# Side-chain requirements of a nanobody against a GFA family protein

The starting design is a 116-residue nanobody modelled against a GFA family protein from Alphaproteobacteria, possibly a single domain of it.

Target: MKGDLTGSCLCGAVRYTLRDGFRFRPYACHCTDCQTRTGSAFSEHMLFARQDLRIEGELDSGLYNQPSGAVSTIWGCARCKVRIFAESDQRDGFASLRCGTLDRSAEVVPAAHLWVSSKQAWLTLPDGVPALSEQPRT

Starting design: EVQLVESGGGQVETGGSLRLSCQASGSTFSDYDMAWFRQRPGKEREFVATISASDGSPTYGSSVKGRFTISRDNAKSTVYLQMNSLKPEDTAVYYCYAFTLLHDSWGQGTQVTVSS

Predicted starting complex, target first:
């Protein structure tokens, strides 16, 4: 995905622009924490440089202790609680976007699948896309 | 884990050119996306350019597009930044950055100074 991206929470109170710049390819996470957080089989994320995000509206935060020992700050809309992005204390200057909030979310194609050891069994992953048993250390 | 060493920095006059190099060691270079960031005096570190491991496609920051060219040579485990039409605003420490989903690493930086 190239160019400036835009997105919002569900209720419209939070809107953002992500400037074109440093981005890592999207990935899907199948860990049980992501299943719990989303109420779904997996979540989709894209790493980006935090300075490129401009965001309007009121956000709320929560803390999450990852299995790796990293502490994430989860940012979501204060009104509808839709998660927008997260930051990790172990990767300063970067953040992870919840790809489902993008206006162009239909264009998201995961370049890798993480934590497939807890992937729901009914899912069939695409051929030729890397599948990792656990999330790598950073 | 990859280790990165930048070189090619120095002093140059406005309008001049420099070529930065970043030599990687310790891991399979061809698996890494590579990037250049810079930190101008009194500013936060900012994105300059990146080049994809998968297809070699580049992306540039708006302030350098058209003037800078990123390239990579997988056989030499090296990424380059060709900097043309340099301006005083390009004065910064330039950092090489290598990344995958698994790992990332920063170089120690090389100083570029563009005089009036």
């Amino acid at each position: 995905m190239k160019g400036d991206l835009t997105g919002s929470c569900l209720c419209g109170a939070v809107r953002y622009t992500l400037r074109d710049g440093f981005r890592f390819r999207p990935y899907a996470c199948h860990c049980t924490d992501c299943q719990t957080r989303t109420g779904s089989a997996f979540s989709e994320h894209m790493l980006f440089a935090r300075q490129d995000l401009r965001i309007e509206g009121e956000l709320d935060s929560g803390l999450y202790n990852q299995p790796s020992g990293a502490v994430s700050t989860i940012w979501g809309c204060a009104r509808c609680k839709v998660r927008i992005f997260a930051e990790s204390d172990q990767r300063d200057g970067f953040a992870s976007l919840r790809c489902g909030t993008l206006d162009r979310s239909a264009e998201v194609v995961p370049a890798a699948h993480l934590w497939v050891s807890s992937k729901q069994a009914w899912l069939t992953l695409p051929d030729g896309v890397p599948a990792l048993s656990e999330q790598p250390r950073t | 884990e990859v280790q990165l060493v930048e070189s090619g920095g120095g002093q140059v006059e406005t309008g001049g050119s420099l070529r930065l190099s970043c030599q990687a060691s310790g891991s399979t270079f061809s698996d890494y996306d590579m990037a250049w960031f810079r930190q101008r005096p009194g500013k936060e570190r900012e994105f300059v350019a990146t080049i994809s491991a998968s297809d070699g496609s580049p992306t540039y920051g708006s302030s350098v597009k058209g003037r800078f060219t990123i390239s990579r040579d997988n056989a030499k485990s090296t990424v380059y930044l060709q900097m043309n039409s340099l301006k005083p605003e390009d004065t910064a420490v330039y950092y090489c950055y290598a990344f995958t989903l698994l790992h990332d690493s920063w170089g120690q930086g090389t100083q570029v100074t563009v005089s009036s």

The binder presents a largely aromatic face. Its framework residues Phe37, Phe47 and Trp106, with Ala35 of CDR1 and Tyr97, Phe99 and Leu101 of CDR3, cover the target's loop residues Phe22 and Phe24 and strand residue Phe94. Binder Asp33 and Asp104 form salt bridges with target Arg25 and Arg91, respectively.

Numbering runs sequentially along each chain, without an antibody scheme. All structures and binding effects are computed rather than measured. Each round mutates the incumbent, the best design so far, and is compared with it.

## Round 1. Positions 99 and 102

The binder is altered by p.Phe99Ile + p.Leu102Ser, and its predicted grip is greatly loosened. In CDR3, Phe99 lies against target Phe22 and Phe24, and Leu102 against target Pro136. Both replacements remove hydrophobic surface, a plausible cost, but the variant cannot be placed reliably enough to read new contacts. The starting design remains the incumbent.

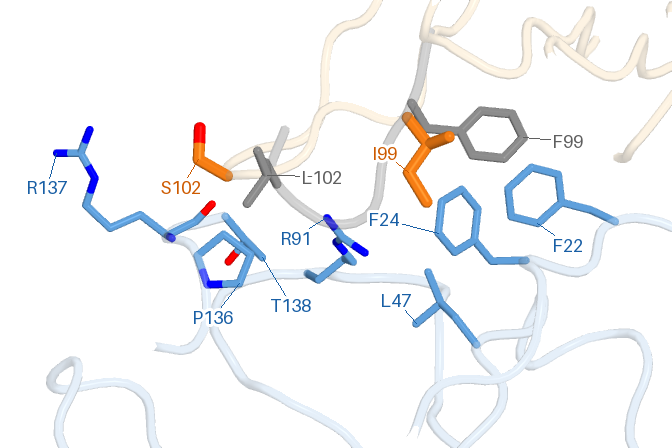
p.Phe99Ile + p.Leu102Ser overlaid on the earlier pose near target Phe22, Phe24 and Pro136, with old side chains gray, new ones orange and target residues blue. These views use one predicted model apiece and draw its polar contacts as dashes; the text counts only contacts that most of the models share.

## Round 2. Positions 57, 99 and 102

The change is p.Ser57Asp + p.Phe99Ile + p.Leu102Ser, and the modelled hold is much tighter. In CDR2, Ser57 has no stable partner, whereas Asp57 forms a salt bridge with target Lys2, to which binder Thr59 now hydrogen-bonds. Ile99 and Ser102 keep their predecessors' partners, and binder Leu101 trades target Tyr27 for Pro130.

Only Asp57 distinguishes this variant from the previous one, so it accounts for the rescue, probably by anchoring CDR2 to the lysine's positive charge. All three mutations enter the incumbent.

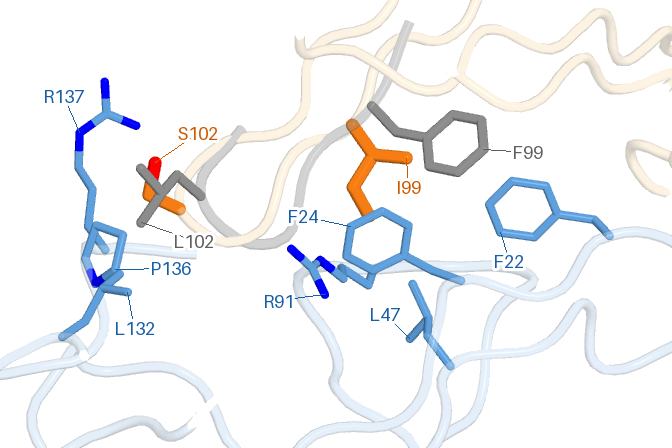
p.Phe99Ile + p.Leu102Ser beside target Phe22, Phe24 and Pro136.

## Round 3. Positions 33 and 99

With p.Asp33Tyr + p.Ile99Leu, predicted affinity falls sharply. No dependable binding mode emerges. Tyrosine cannot reproduce the Asp33 salt bridge to target Arg25, while leucine moves the branch point of a side chain fitted against target Phe22 and Phe24. Either could be responsible, and neither is kept.

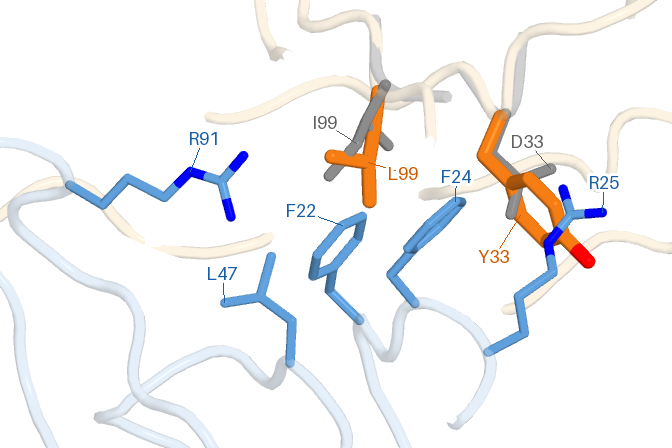
p.Asp33Tyr + p.Ile99Leu overlaid on the earlier pose near target Phe22, Phe24 and Arg25.

## Round 4. Positions 50 and 101

The p.Thr50Ile + p.Leu101Gly mutant is classified as strongly affinity-reducing in the model. In the incumbent, Thr50 of CDR2 meets target Phe22, and Leu101 spans target Phe24, Ala112 and Pro130. Glycine leaves no side chain to cover that patch, and isoleucine may crowd the phenylalanine. The variant's placement is too uncertain to test either idea, and it is discarded.

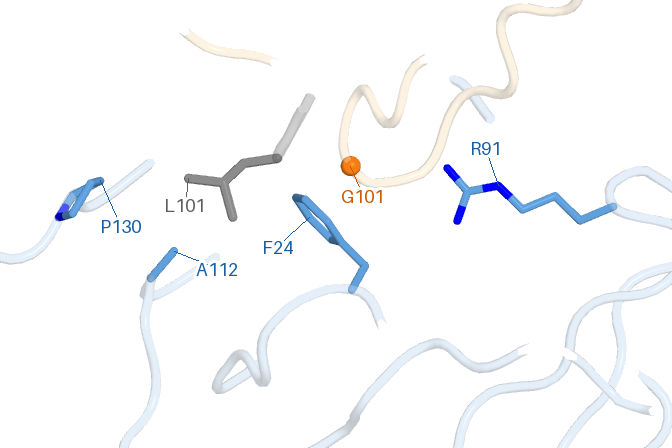
p.Leu101Gly overlaid on the earlier pose near target Phe24, Ala112 and Pro130.

## Round 5. Positions 33, 53 and 58

Set against the incumbent, p.Asp33Asn + p.Ala53Gly + p.Pro58Val shows inferior predicted binding. Asn33 still meets target Phe24 but loses the bridge to Arg25. In CDR2, Gly53 gives up a marginal contact with that arginine, while Val58 gains a backbone hydrogen bond to target Lys2. Asparagine keeps aspartate's shape without its charge, suggesting an electrostatic cost, although this is not isolated. The incumbent stands.

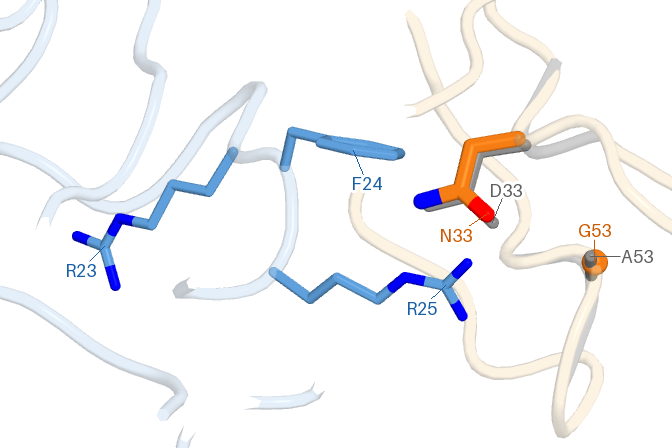
p.Asp33Asn + p.Ala53Gly beside target Arg23, Phe24 and Arg25.

## Round 6. Positions 50, 99 and 102

Altering the binder by p.Thr50Asp + p.Ile99Pro + p.Ser102Lys greatly loosens its computed grip. With no trustworthy complex, only the old contacts guide interpretation. Asp50 would put a charge against target Phe22, Pro99 could distort the backbone beside the aromatic patch, and Lys102 would bring a long cation near target Pro136 and Arg91. None is retained.

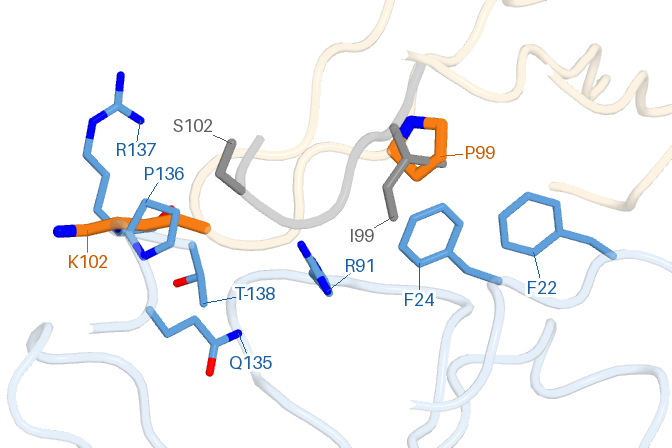
p.Ile99Pro + p.Ser102Lys overlaid on the earlier pose near target Phe22, Phe24, Arg91 and Pro136.

## Round 7. Positions 35, 99 and 104

The change is p.Ala35Val + p.Ile99Val + p.Asp104Gly, and the predicted hold is far looser. Both valines keep their aromatic partners, but Gly104 abandons the bridge to target Arg91. Binder Ser102 gains a backbone hydrogen bond to that arginine, while Asp33 and Leu101 leave target Phe24 and Thr59 loses its bond to target Lys2. The rearrangement apparently fails to compensate, and the incumbent stays.

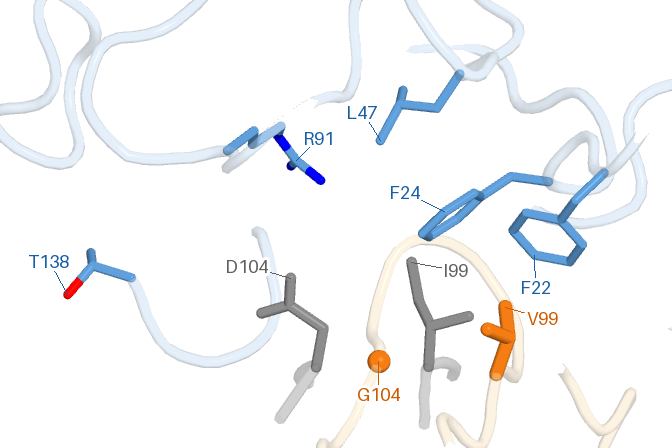
p.Ile99Val + p.Asp104Gly beside target Phe22, Phe24 and Arg91.

## Round 8. Positions 99 and 104

On introducing p.Ile99Val + p.Asp104Tyr, expected affinity drops steeply. Tyr104 rests against target Arg91 and hydrogen-bonds to the backbone of target Gln90, but the salt bridge is gone, as is the contact between binder Leu101 and target Pro130. Val99 still meets both phenylalanines. A neutral ring may substitute poorly for a carboxylate, though the shorter valine could share the blame. Both are dropped.

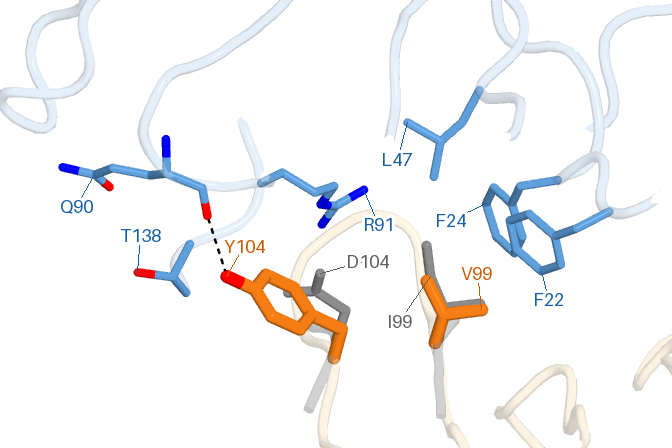
p.Ile99Val + p.Asp104Tyr beside target Phe22, Phe24, Gln90 and Arg91.

## Round 9. Positions 33, 100 and 102

The p.Asp33Ser + p.Thr100Phe + p.Ser102Val mutant is predicted to be strongly affinity-reducing. Ser33 loses target Arg25 and only grazes Phe24. In CDR3, Phe100 engages Phe24 no better than threonine does. Val102 adds contact with target Gln135 and a backbone hydrogen bond to Arg91, while binder Leu101 loses target Pro130. These peripheral gains seem insufficient to offset the missing charge pair, and the incumbent is unchanged.

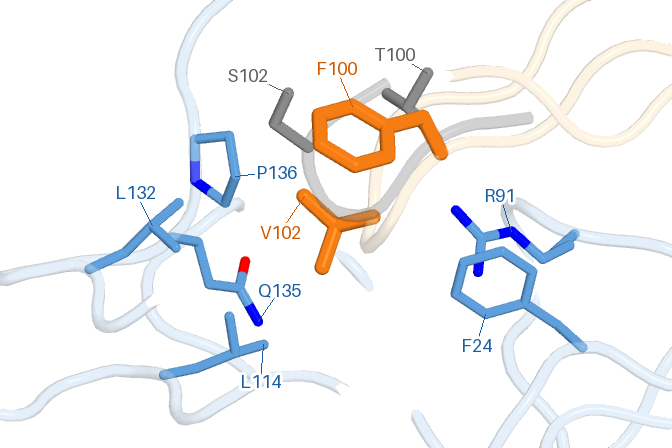
p.Thr100Phe + p.Ser102Val beside target Phe24, Arg91, Gln135 and Pro136.

## Round 10. Positions 54 and 100

Compared with the incumbent, p.Ser54Asp + p.Thr100Asn shows superior predicted binding. Ser54 of CDR2 merely brushes target Arg25, whereas Asp54 forms a salt bridge with it. Arginine's broad guanidinium group can serve two carboxylates, here Asp33 and Asp54. Asn100 remains marginal to target Phe24, so the new bridge is the likelier explanation, although the mutations are not separated. Both are carried forward.

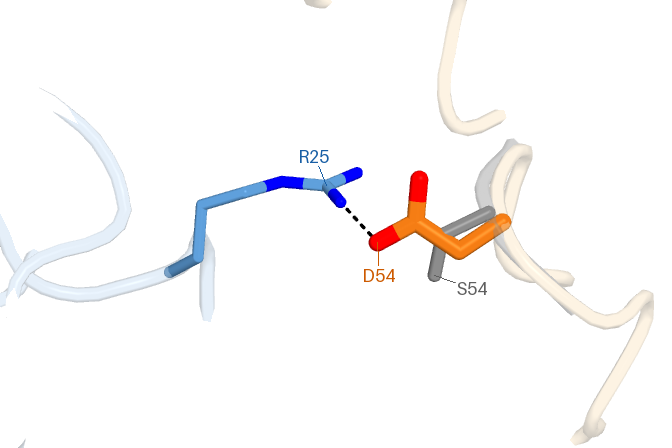
p.Ser54Asp beside target Arg25.

## Round 11. Positions 58 and 99

The binder receives p.Pro58Glu + p.Ile99Trp, and its modelled grip is much weakened. In the incumbent, Pro58 makes a backbone hydrogen bond to target Lys2, and Ile99 meets target Phe22 and Phe24. Glutamate may relax the CDR2 backbone, and tryptophan may overfill the aromatic site. No convincing pose is available to confirm either, and the variant is set aside.

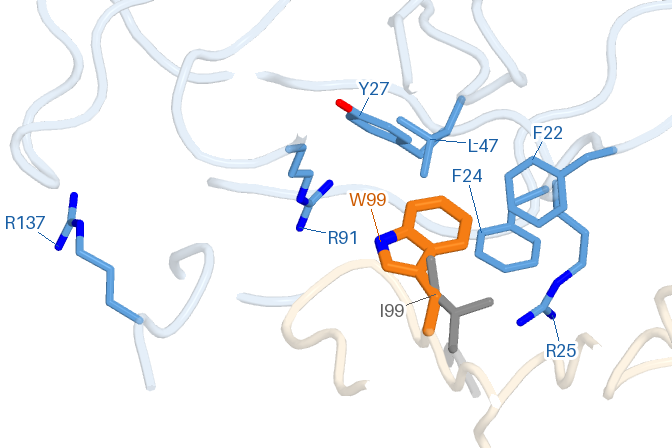
p.Ile99Trp beside target Phe22, Phe24 and Leu47.

## Round 12. Positions 99 and 100

The change is p.Ile99Phe + p.Asn100Thr, and the computed hold is considerably looser. Both positions regain their starting residues. Phe99 contacts the same phenylalanines as isoleucine, and Thr100 stays peripheral, but binder Leu101 exchanges target Ala112 and Pro130 for Tyr27. The larger ring may displace CDR3, though a contribution from threonine cannot be excluded. Ile99 and Asn100 remain.

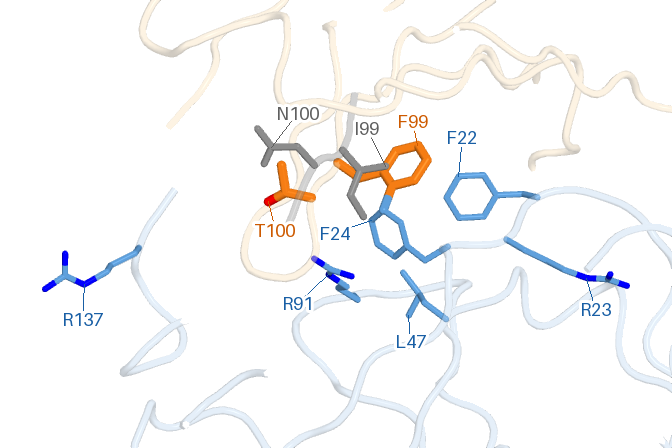
p.Ile99Phe + p.Asn100Thr beside target Phe22, Phe24 and Arg91.

## Round 13. Positions 59 and 101

With p.Thr59His + p.Leu101Pro, predicted affinity falls markedly. The model finds no credible placement. Histidine adds bulk where Thr59 lies against target Gly21, while proline constrains CDR3 and lacks leucine's reach towards target Phe24, Ala112 and Pro130. Both are plausible liabilities, and the incumbent persists.

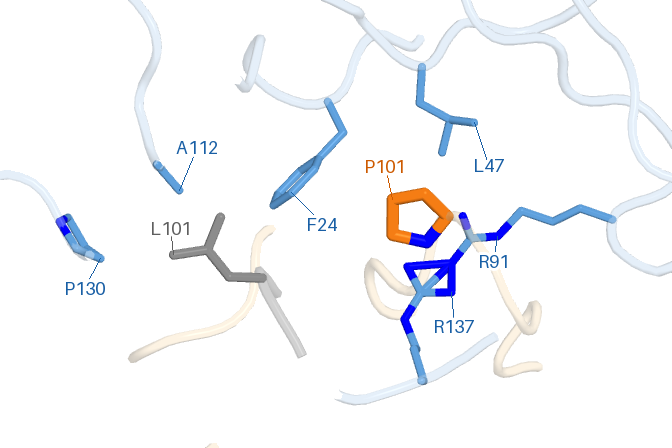
p.Leu101Pro overlaid on the earlier pose near target Phe24, Ala112 and Pro130.

## Round 14. Positions 33 and 54

The p.Asp33Tyr + p.Asp54Ser mutant is modelled as strongly affinity-reducing. Both original bridges to target Arg25 disappear, although binder Asp55 supplies a substitute. Tyr33 meets target Phe22 and Phe24 and hydrogen-bonds to the Arg25 backbone. Elsewhere, binder Asp104 loses its bridge to target Arg91, and Leu101 leaves target Ala112 and Pro130. The added aromatic contact apparently cannot repay these losses, and neither mutation is adopted.

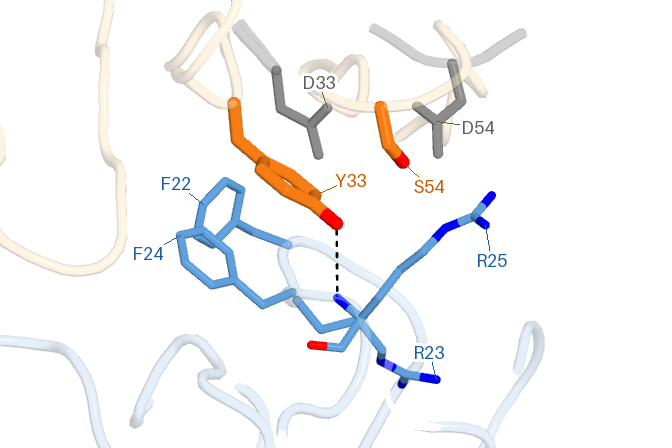
p.Asp33Tyr + p.Asp54Ser beside target Phe22, Phe24 and Arg25.

## Round 15. Positions 57, 99 and 104

Against the incumbent, p.Asp57Ser + p.Ile99Val + p.Asp104Phe shows far inferior predicted binding. Ser57 retains only a hydrogen bond to target Lys2, and Phe104 lies against target Arg91 without charge pairing. Val99 keeps its aromatic partners. Removing two salt bridges is the probable cost, though valine again confounds the comparison. The variant is rejected.

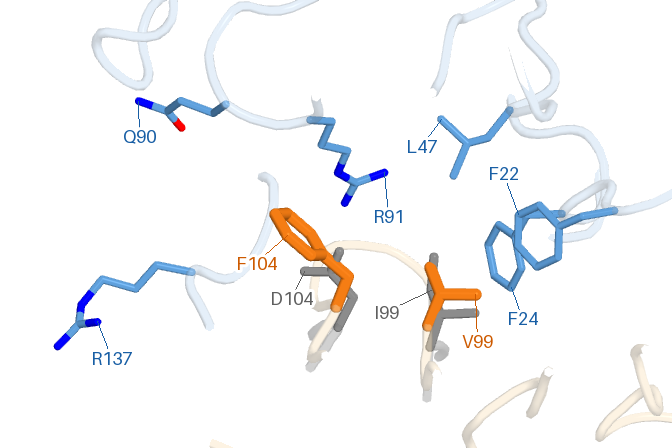
p.Ile99Val + p.Asp104Phe beside target Phe22, Phe24 and Arg91.

## The resulting design and the target's preferences

The best design, from round 10, carries p.Ser54Asp + p.Ser57Asp + p.Phe99Ile + p.Thr100Asn + p.Leu102Ser. Its interface is confidently modelled, and its predicted binding far exceeds that of the starting design.

Final design: EVQLVESGGGQVETGGSLRLSCQASGSTFSDYDMAWFRQRPGKEREFVATISADDGDPTYGSSVKGRFTISRDNAKSTVYLQMNSLKPEDTAVYYCYAINLSHDSWGQGTQVTVSS

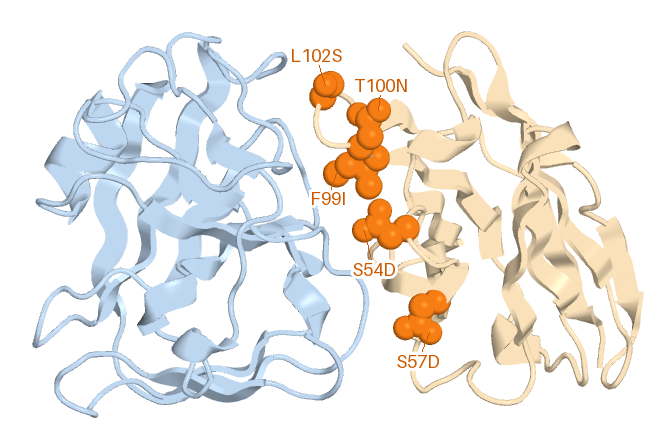
The final complex, with the target pale blue, the binder pale orange and side chains differing from the start as orange spheres.

The predictions favor a hydrophobic core flanked by carboxylates. Binder Ala35, Phe37, Phe47, Tyr97 and Trp106 cover target Phe22 and Phe94, although only Ala35 among them is varied. Medium-sized aliphatic side chains complete the core, with Ile99 against target Phe22 and Phe24, and Leu101 reaching Phe24, Ala112 and Pro130.

Around this core, the predictions favor binder aspartates at 57 for target Lys2, at 33 and 54 for Arg25, and at 104 for Arg91. Asp57 has the firmest support, since the other preferences rest on combined mutations. The predictions disfavor neutralizing these acids, exchanging Ile99 for a larger, smaller or differently branched residue, and placing glycine or proline at 101, even where new contacts appear elsewhere.